User: The target is thioredoxin: MVSLTMFEHKDLSVKIQEAGNKLVVIDFYAVWCGPCKQIAPKIEELELQYTNVVFLKVDIDENEEIAADYDISAMPTFVFIKNGNKLDSFTGANITKLQSTVDKYL

The starting nanobody is: QLQLVESGGGLVQAGGSLRLSCTASGRTRSMGWFRQGPGKEREFVALIFVKRGSIYYADSVKGRFTISRDNAKNTLYLQMNSLKSEDTAVYYCAAQDANLPPKDGDFYWGKGTRVTVSS

Structure prediction before any mutation:
């Protein structure tokens, strides 16, 4: 999992472009977000299971502009991207929904 | 040192409303509210970023609480509606200093204001 800290907007764009045609899952989180901390180990397990999916983390405190551009209003928020296009998003620490959504867009 | 002064806490009946205020002594990058209920860890309630106006809520208060800010007075508000007994807590104003780089959620904290919701 690649963690973005103090990224400029172009750094996220580069990571998405480097993913090619792979599904990209972005986890928007904050260190002060209880549900974010609870789901984090489960996301790590999911990442090991889906080696053909690119998982990114974006700390909304350190990436205020990116979070604003994605209209993030709750944490965690997961955004799904493929070939540079946003496919879906949802909020909430729901690992079952995260996995099913990954399966949907592979 | 950024200083934060809360007010507006008190006793209110379930289903009622209360409005909290917090004034900051200096420029802030973000301002928000956390709370600590009896026997519980401190938990996030709501936060607003000053520059873009981005607002975040905990799921437990979304739709019931509204955070807002008066730029001219450097004052943060929390309008709490449809209060439940589980909202009983000490509510802490929190803020990040505008003159410091972002860090892992480093906040300055007020002393807190007590909210008690009776049934």
């Amino acid at each position: 999992m690649v963690s973005l800290t103090m990224f400029e907007h172009k750094d996220l764009s580069v990571k998405i472009q480097e993913a090619g045609n792979k599904l990209v899952v972005i986890d928007f989180y904050a260190v002060w977000c209880g549900p974010c901390k609870q789901i984090a180990p489960k996301i790590e397990e999911l990442e090991l299971q889906y080696t053909n999916v690119v998982f990114l983390k974006v700390d909304i405190d350190e990436n205020e502009e990116i979070a604003a551009d994605y209209d993030i209003s709750a944490m965690p928020t997961f955004v799904f991207i493929k070939n540079g296009n946003k496919l879906d998003s949802f909020t909430g620490a729901n690992i079952t929904k995260l996995q099913s959504t990954v399966d949907k867009y592979l | 040192q950024l200083q934060l002064v809360e007010s507006g806490g008190g006793l209110v009946q379930a289903g009622g409303s209360l409005r909290l205020s917090c004034t900051a002594s200096g420029r802030t990058r973000s301002m928000g509210w956390f709370r600590q209920g009896p026997g519980k860890e401190r938990e996030f309630v709501a936060l607003i970023f000053v520059k873009r106006g981005s607002i975040y809520y905990a799921d437990s208060v979304k739709g019931r609480f509204t955070i807002s800010r008066d730029n001219a007075k450097n004052t943060l508000y929390l309008q709490m509606n449809s209060l439940k007994s589980e909202d009983t807590a000490v509510y802490y104003c929190a803020a990040q200093d505008a003159n410091l780089p972002p860090k892992d959620g480093d906040f300055y904290w007020g002393k807190g204001t007590r909210v008690t919701v009776s049934s």

Model: All structures here, and all judgments of whether a mutation strengthens, weakens or preserves binding, are computed rather than measured.

User: Numbering sequentially along each chain, what does the nanobody mutation F107→I do?

Model: Computed binding drops sharply. F107 lies against the target's W32, and with isoleucine the nanobody has no reliable placement. A branched side chain probably cannot match a flat ring's fit against tryptophan.

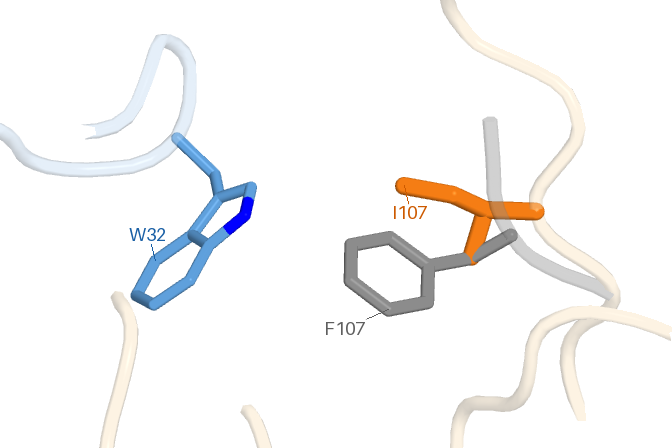
F107→I beside target W32, with the old side chain gray, the new one orange and target residues blue. Here and below, any dashes link polar atoms that lie close in one sampled model; the description keeps to bonds found in a majority of the models.

User: What about Y56→A/P102→K?

Model: This variant scores far below the starting design, which remains the template for further mutations. Y56 covers the target's I60, I72, S73 and M75, while P102 only grazes its D61 and E62. No dependable pose emerges afterward. Losing the tyrosine ring is the likelier cause, but the two effects are not separated.

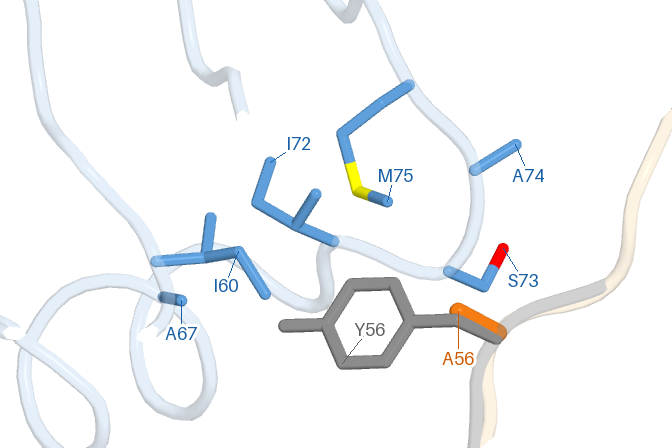
Y56→A among target I60, I72, S73 and M75.

User: And I55→A?

Model: It is expected to hurt. I55 only brushes the target's S73, yet the alanine variant's pose is uncertain. So faint a contact does not explain the loss.

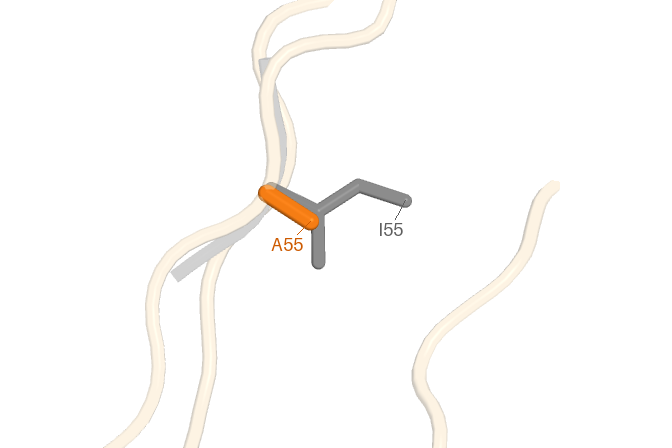
I55→A, with no target residue near enough to show.

User: How does Y56→W/F107→P fare?

Model: It comes out far behind in the prediction. It enlarges the ring facing the target's I60, I72, S73 and M75 and removes the ring on its W32, leaving no trustworthy pose. Either mutation could be responsible.

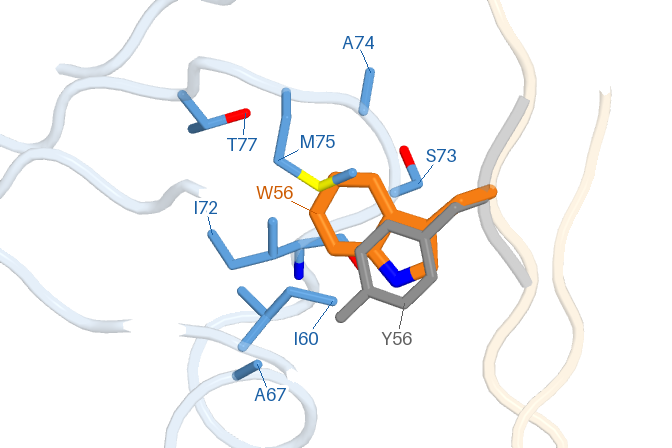
Y56→W overlaid on the template's pose, near target I60, I72, S73 and M75.

User: What happens with R29→N/R52→H?

Model: Computed binding falls steeply. R29 hydrogen-bonds to the backbone of the target's D61, and R52 rests on the target's E65 and A68, forming a salt bridge with E65. The variant cannot be placed with confidence. Removing two positive charges beside an acidic surface may be the cause.

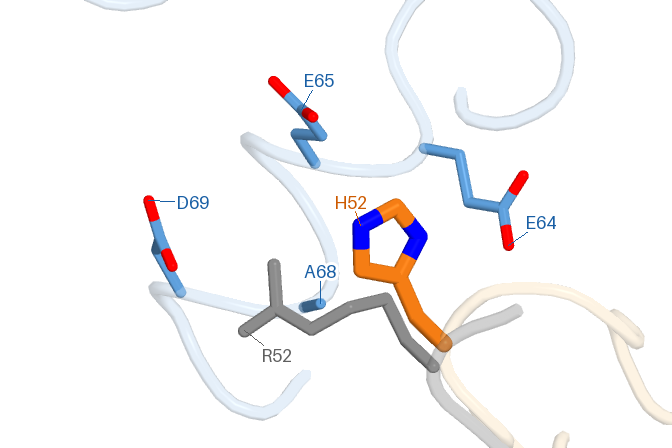
R52→H near target E64, E65, A68 and D69.

User: What does S54→N do?

Model: It scores above the template and replaces it. S54 hardly reaches the target's A68, whereas N54 hydrogen-bonds to the backbone of the target's E64. The longer amide apparently spans a gap that serine cannot. The nanobody's K62 also gains a hydrogen bond to target S73.

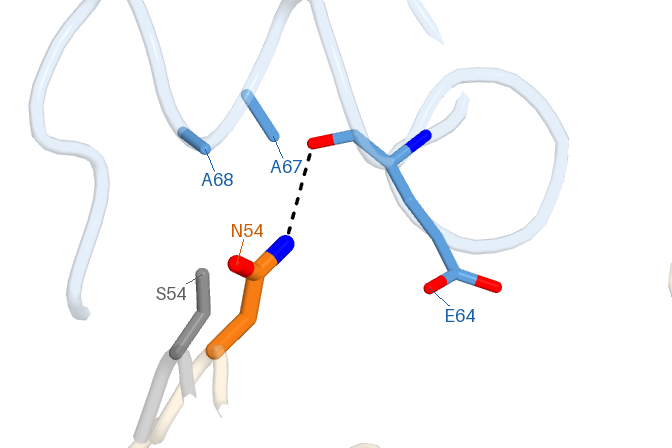
S54→N beside target E64, A67 and A68.

User: And G105→Q?

Model: Computed binding is about level, so the template keeps glycine. Glutamine turns a glancing contact with the target's V31 into real packing, but that alone seems to add little.

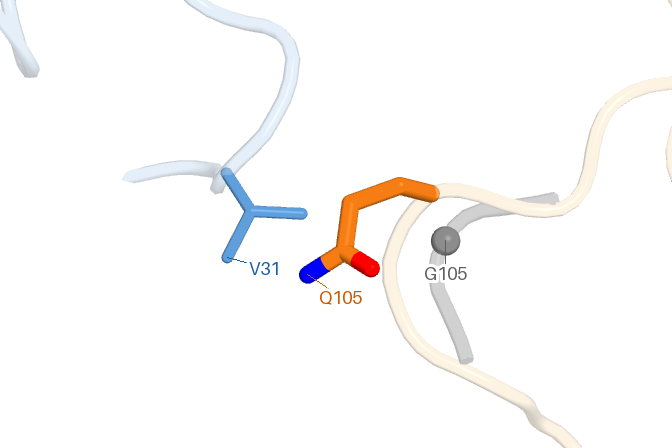
G105→Q next to target V31.

User: How about R52→L/P102→S?

Model: The pair comes out ahead in the prediction, and both mutations join the template. L52 sits against the target's E64 and E65, as R52 does in the N54 template, so packing there evidently needs no charge. P102's faint touch on target D61 disappears, S102 makes no lasting contact, and the nanobody's Q96 gains a hydrogen bond to that aspartate. Neither mutation can be credited alone.

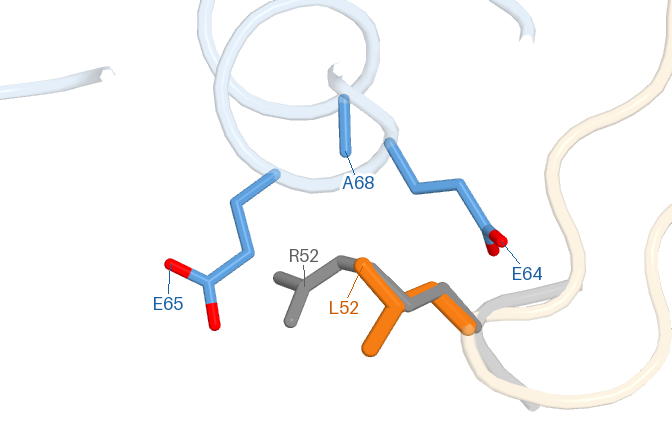
R52→L near target E64, E65 and A68.

User: What comes of R29→H/F107→R?

Model: It scores far below the template. R29 hydrogen-bonds to the target's D61 backbone and forms salt bridges with its D61 and E64, which H29 scarcely reaches. R107 trades packing on target W32 for a salt bridge with D61. The nanobody's L52 and N54 gain contacts, but its K62 and Q96 lose their hydrogen bonds. The new charge pair seems poor compensation for these losses.

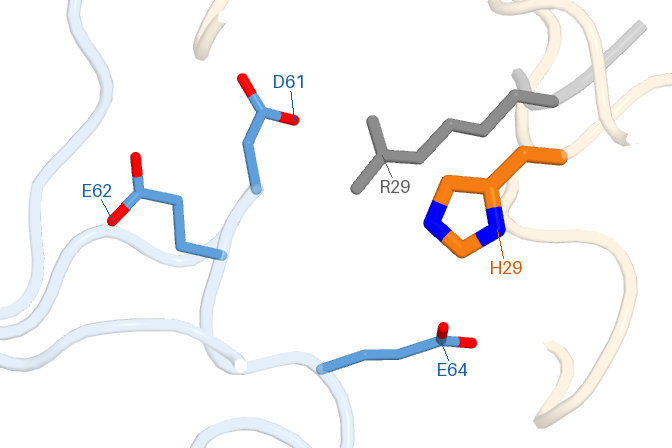
R29→H beside target D61, E62 and E64.

User: What about F49→H?

Model: Computed binding goes up, and H49 is carried forward. F49 lies against the target's I60, D61 and E64. Histidine keeps the packing on I60 and E64 and hydrogen-bonds to D61, although the nanobody's R29 loses its salt bridge there. A polar ring plausibly suits this mix of hydrophobic and acidic neighbors.

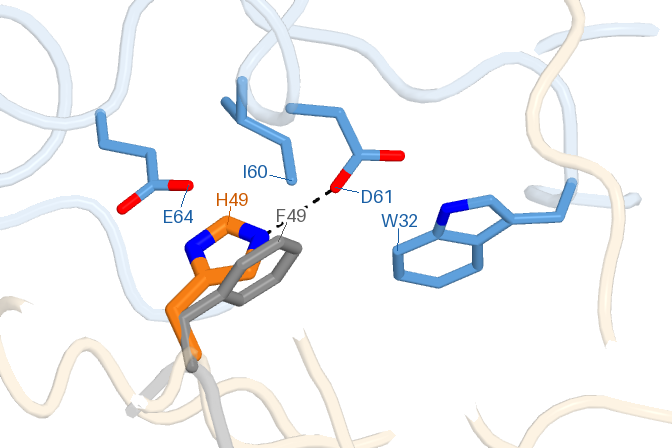
F49→H among target W32, I60, D61 and E64.

User: And F107→L?

Model: The variant falls behind in the prediction. Leucine still rests on the target's W32, while the nanobody's R29 shifts its salt bridge from target E64 to E62. Hydrophobic bulk appears to replace the aromatic ring only in part.

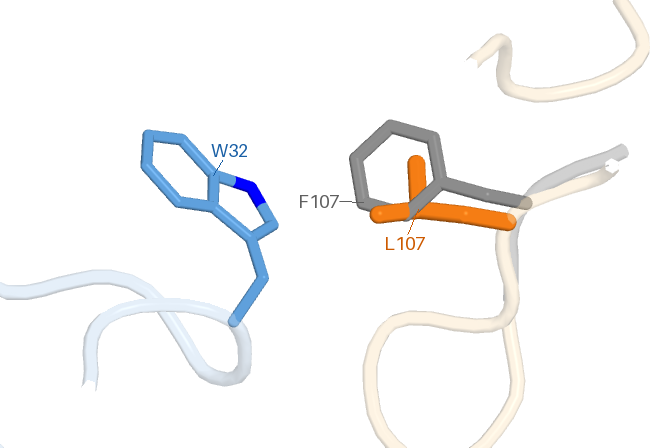
F107→L against target W32.

User: How does H49→R do?

Model: It is expected to hurt badly. Arginine forms salt bridges with the target's D61 and E64 and bonds to the D61 backbone, but gives up histidine's packing on target I60. The nanobody's R29 also loses its links to D61 and E64, so the two arginines may compete for the same partners.

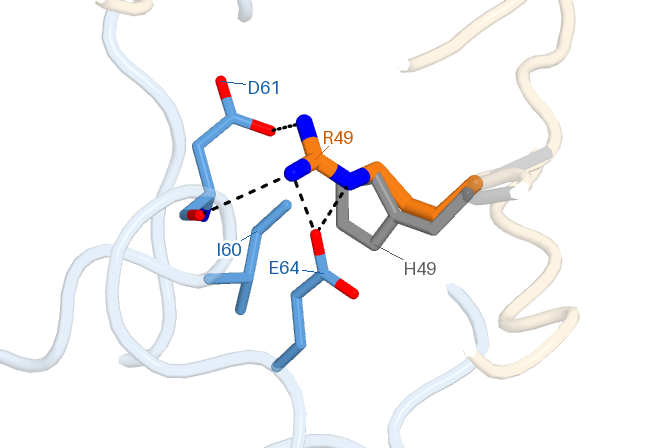
H49→R near target I60, D61 and E64.

User: What happens with L47→I?

Model: Computed binding goes down a long way. Both isomers contact the target's W32, but the nanobody's R29 loses its hydrogen bond to target D61 and its salt bridge with E64. Branching nearer the backbone may shift how the nanobody sits, though the contacts do not fully explain so large a drop.

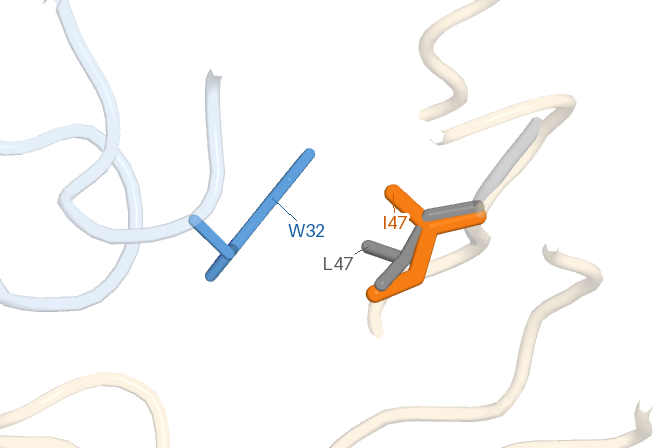
L47→I beside target W32.

User: What about D104→F/G105→I?

Model: It scores below the template. Both original residues skim the target's V31, and G105 also skims its W32, but neither replacement holds a contact. The nanobody's R29 again loses its bonds to target D61 and E64. The added bulk apparently finds nothing to settle against.

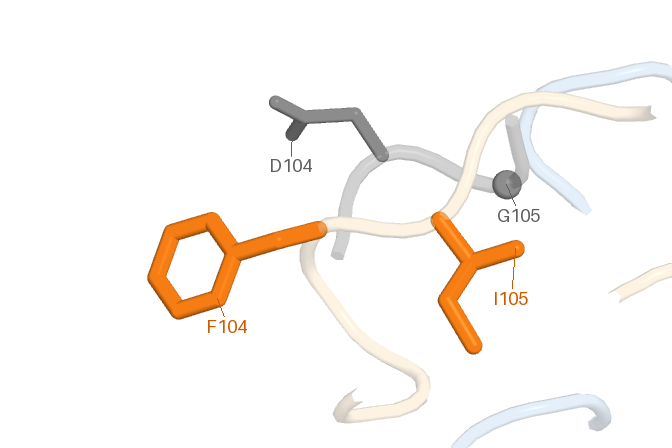
D104→F/G105→I, with no target residue near enough to show.

User: And L47→A?

Model: The prediction puts it far behind. L47 presses on the target's W32, and with alanine no convincing pose remains. A methyl group is probably too short to support the tryptophan.

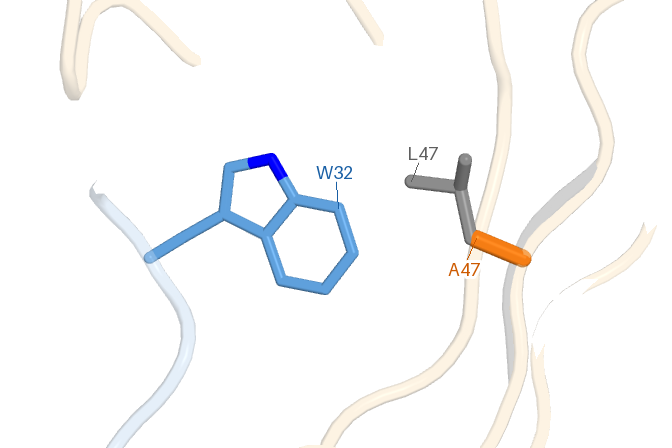
L47→A overlaid on the template's pose, beside target W32.

User: What does F107→V do?

Model: Computed binding plunges. With the ring against the target's W32 gone, the nanobody's position is uncertain. Valine, like isoleucine, branches close to the backbone and likely covers the tryptophan less well than leucine or phenylalanine.

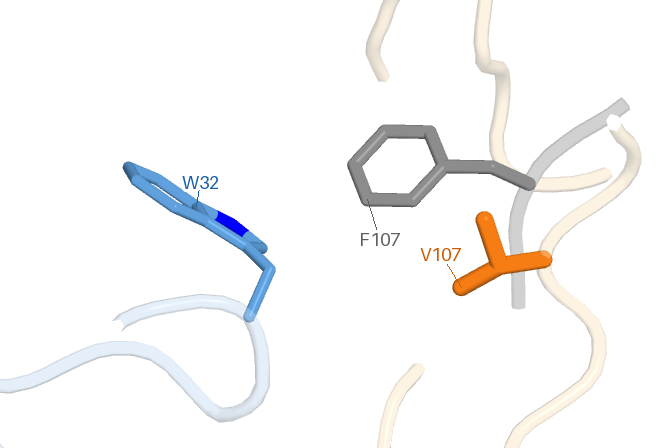
F107→V next to target W32.

User: How about D104→I?

Model: This mutation is expected to hurt. Isoleucine packs against the target's V31, which aspartate only grazes, so the contacts do not account for the decline.

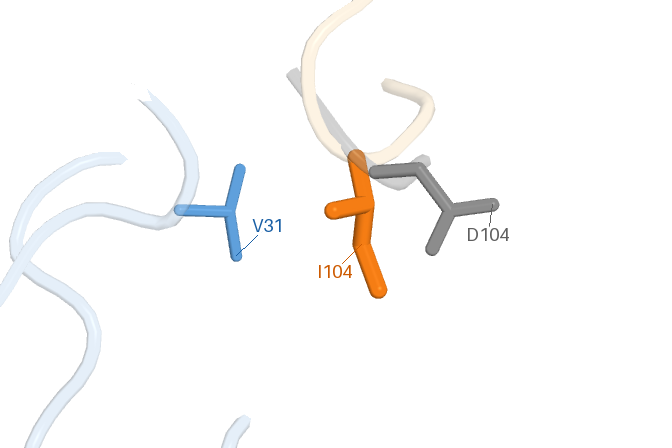
D104→I beside target V31.

User: And Y56→T?

Model: It scores far below the template. Y56 spans the target's I60, I72, S73 and M75, and the threonine variant has no reliable pose. Threonine also carries a hydroxyl, which suggests that the ring's reach and surface are what matter.

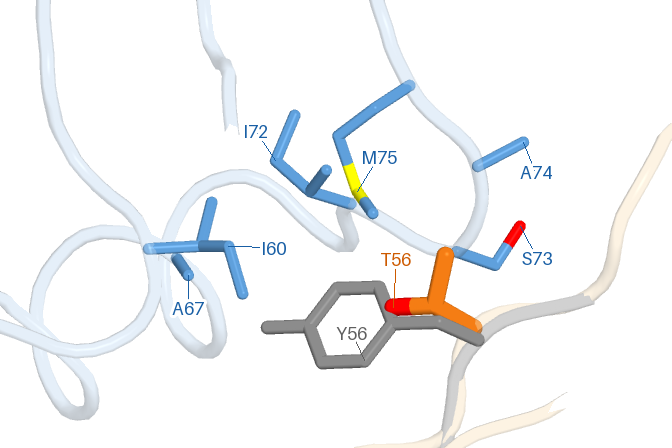
Y56→T among target I60, I72, S73 and M75.

User: What happens with G105→K?

Model: Computed binding rises, and this variant becomes the template. Glycine only brushes the target's V31 and W32. Lysine lies along the target's V31, D61 and E62 and forms salt bridges with D59 and E62. The nanobody's S102 now meets target E62, while its R29 loses its bonds to D61 and E64. Since glutamine reaches V31 without benefit in an earlier template, the positive charge is the likely advantage.

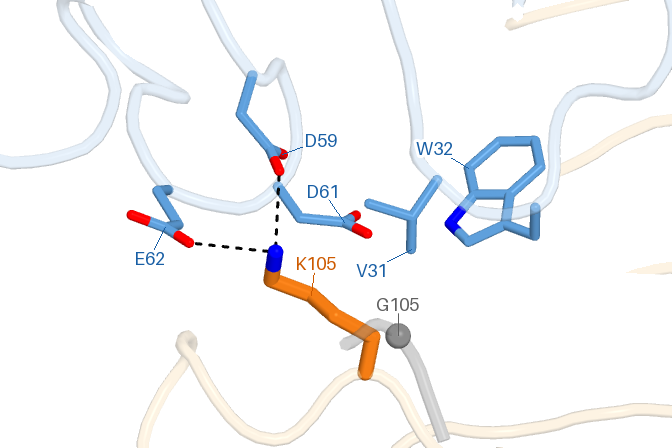
G105→K near target V31, W32, D59, D61 and E62.

User: Which design is best overall, and what does this target want from a binder?

Model: The best carries F49→H/R52→L/S54→N/P102→S/G105→K. It comes out far ahead of the start in the prediction, with a confidently modelled interface.

Its sequence is: QLQLVESGGGLVQAGGSLRLSCTASGRTRSMGWFRQGPGKEREFVALIHVKLGNIYYADSVKGRFTISRDNAKNTLYLQMNSLKSEDTAVYYCAAQDANLPSKDKDFYWGKGTRVTVSS

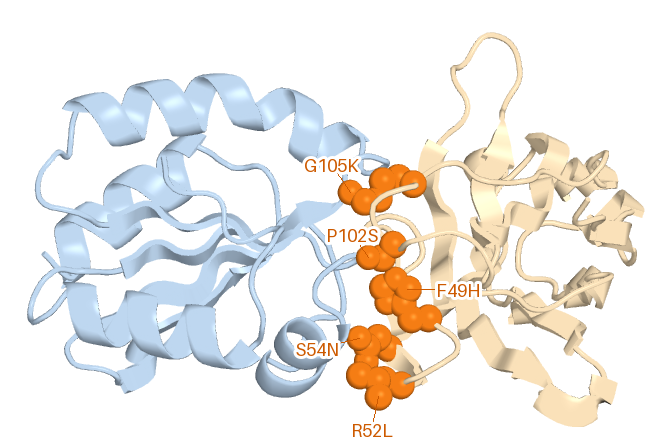
The final complex, with thioredoxin pale blue, the nanobody pale orange and the mutated side chains as orange spheres.

The predictions favor two hydrophobic anchors. The nanobody's F34, F44, L47 and F107 gather around the target's W32, with leucine preferred at 47 and phenylalanine at 107; positions 34 and 44 are untested. The nanobody's Y56 lays its ring across the target's I60, I72, S73 and M75.

Along the target's acidic stretch from D59 to E65, they favor well-placed hydrogen-bond donors and positive charge. The nanobody's H49 and Q96 bond to target D61, its N54 bonds to the target's E64 backbone, and its K105 pairs with target D59 and E62. Leucine suffices for packing at nanobody position 52.

They disfavor shrinking the anchors, putting isoleucine at 47 or 107, trimming the nanobody's I55 and making its D104 hydrophobic. They also disfavor arginine at 49, where new salt bridges come at the expense of existing packing and a neighbor's bonds.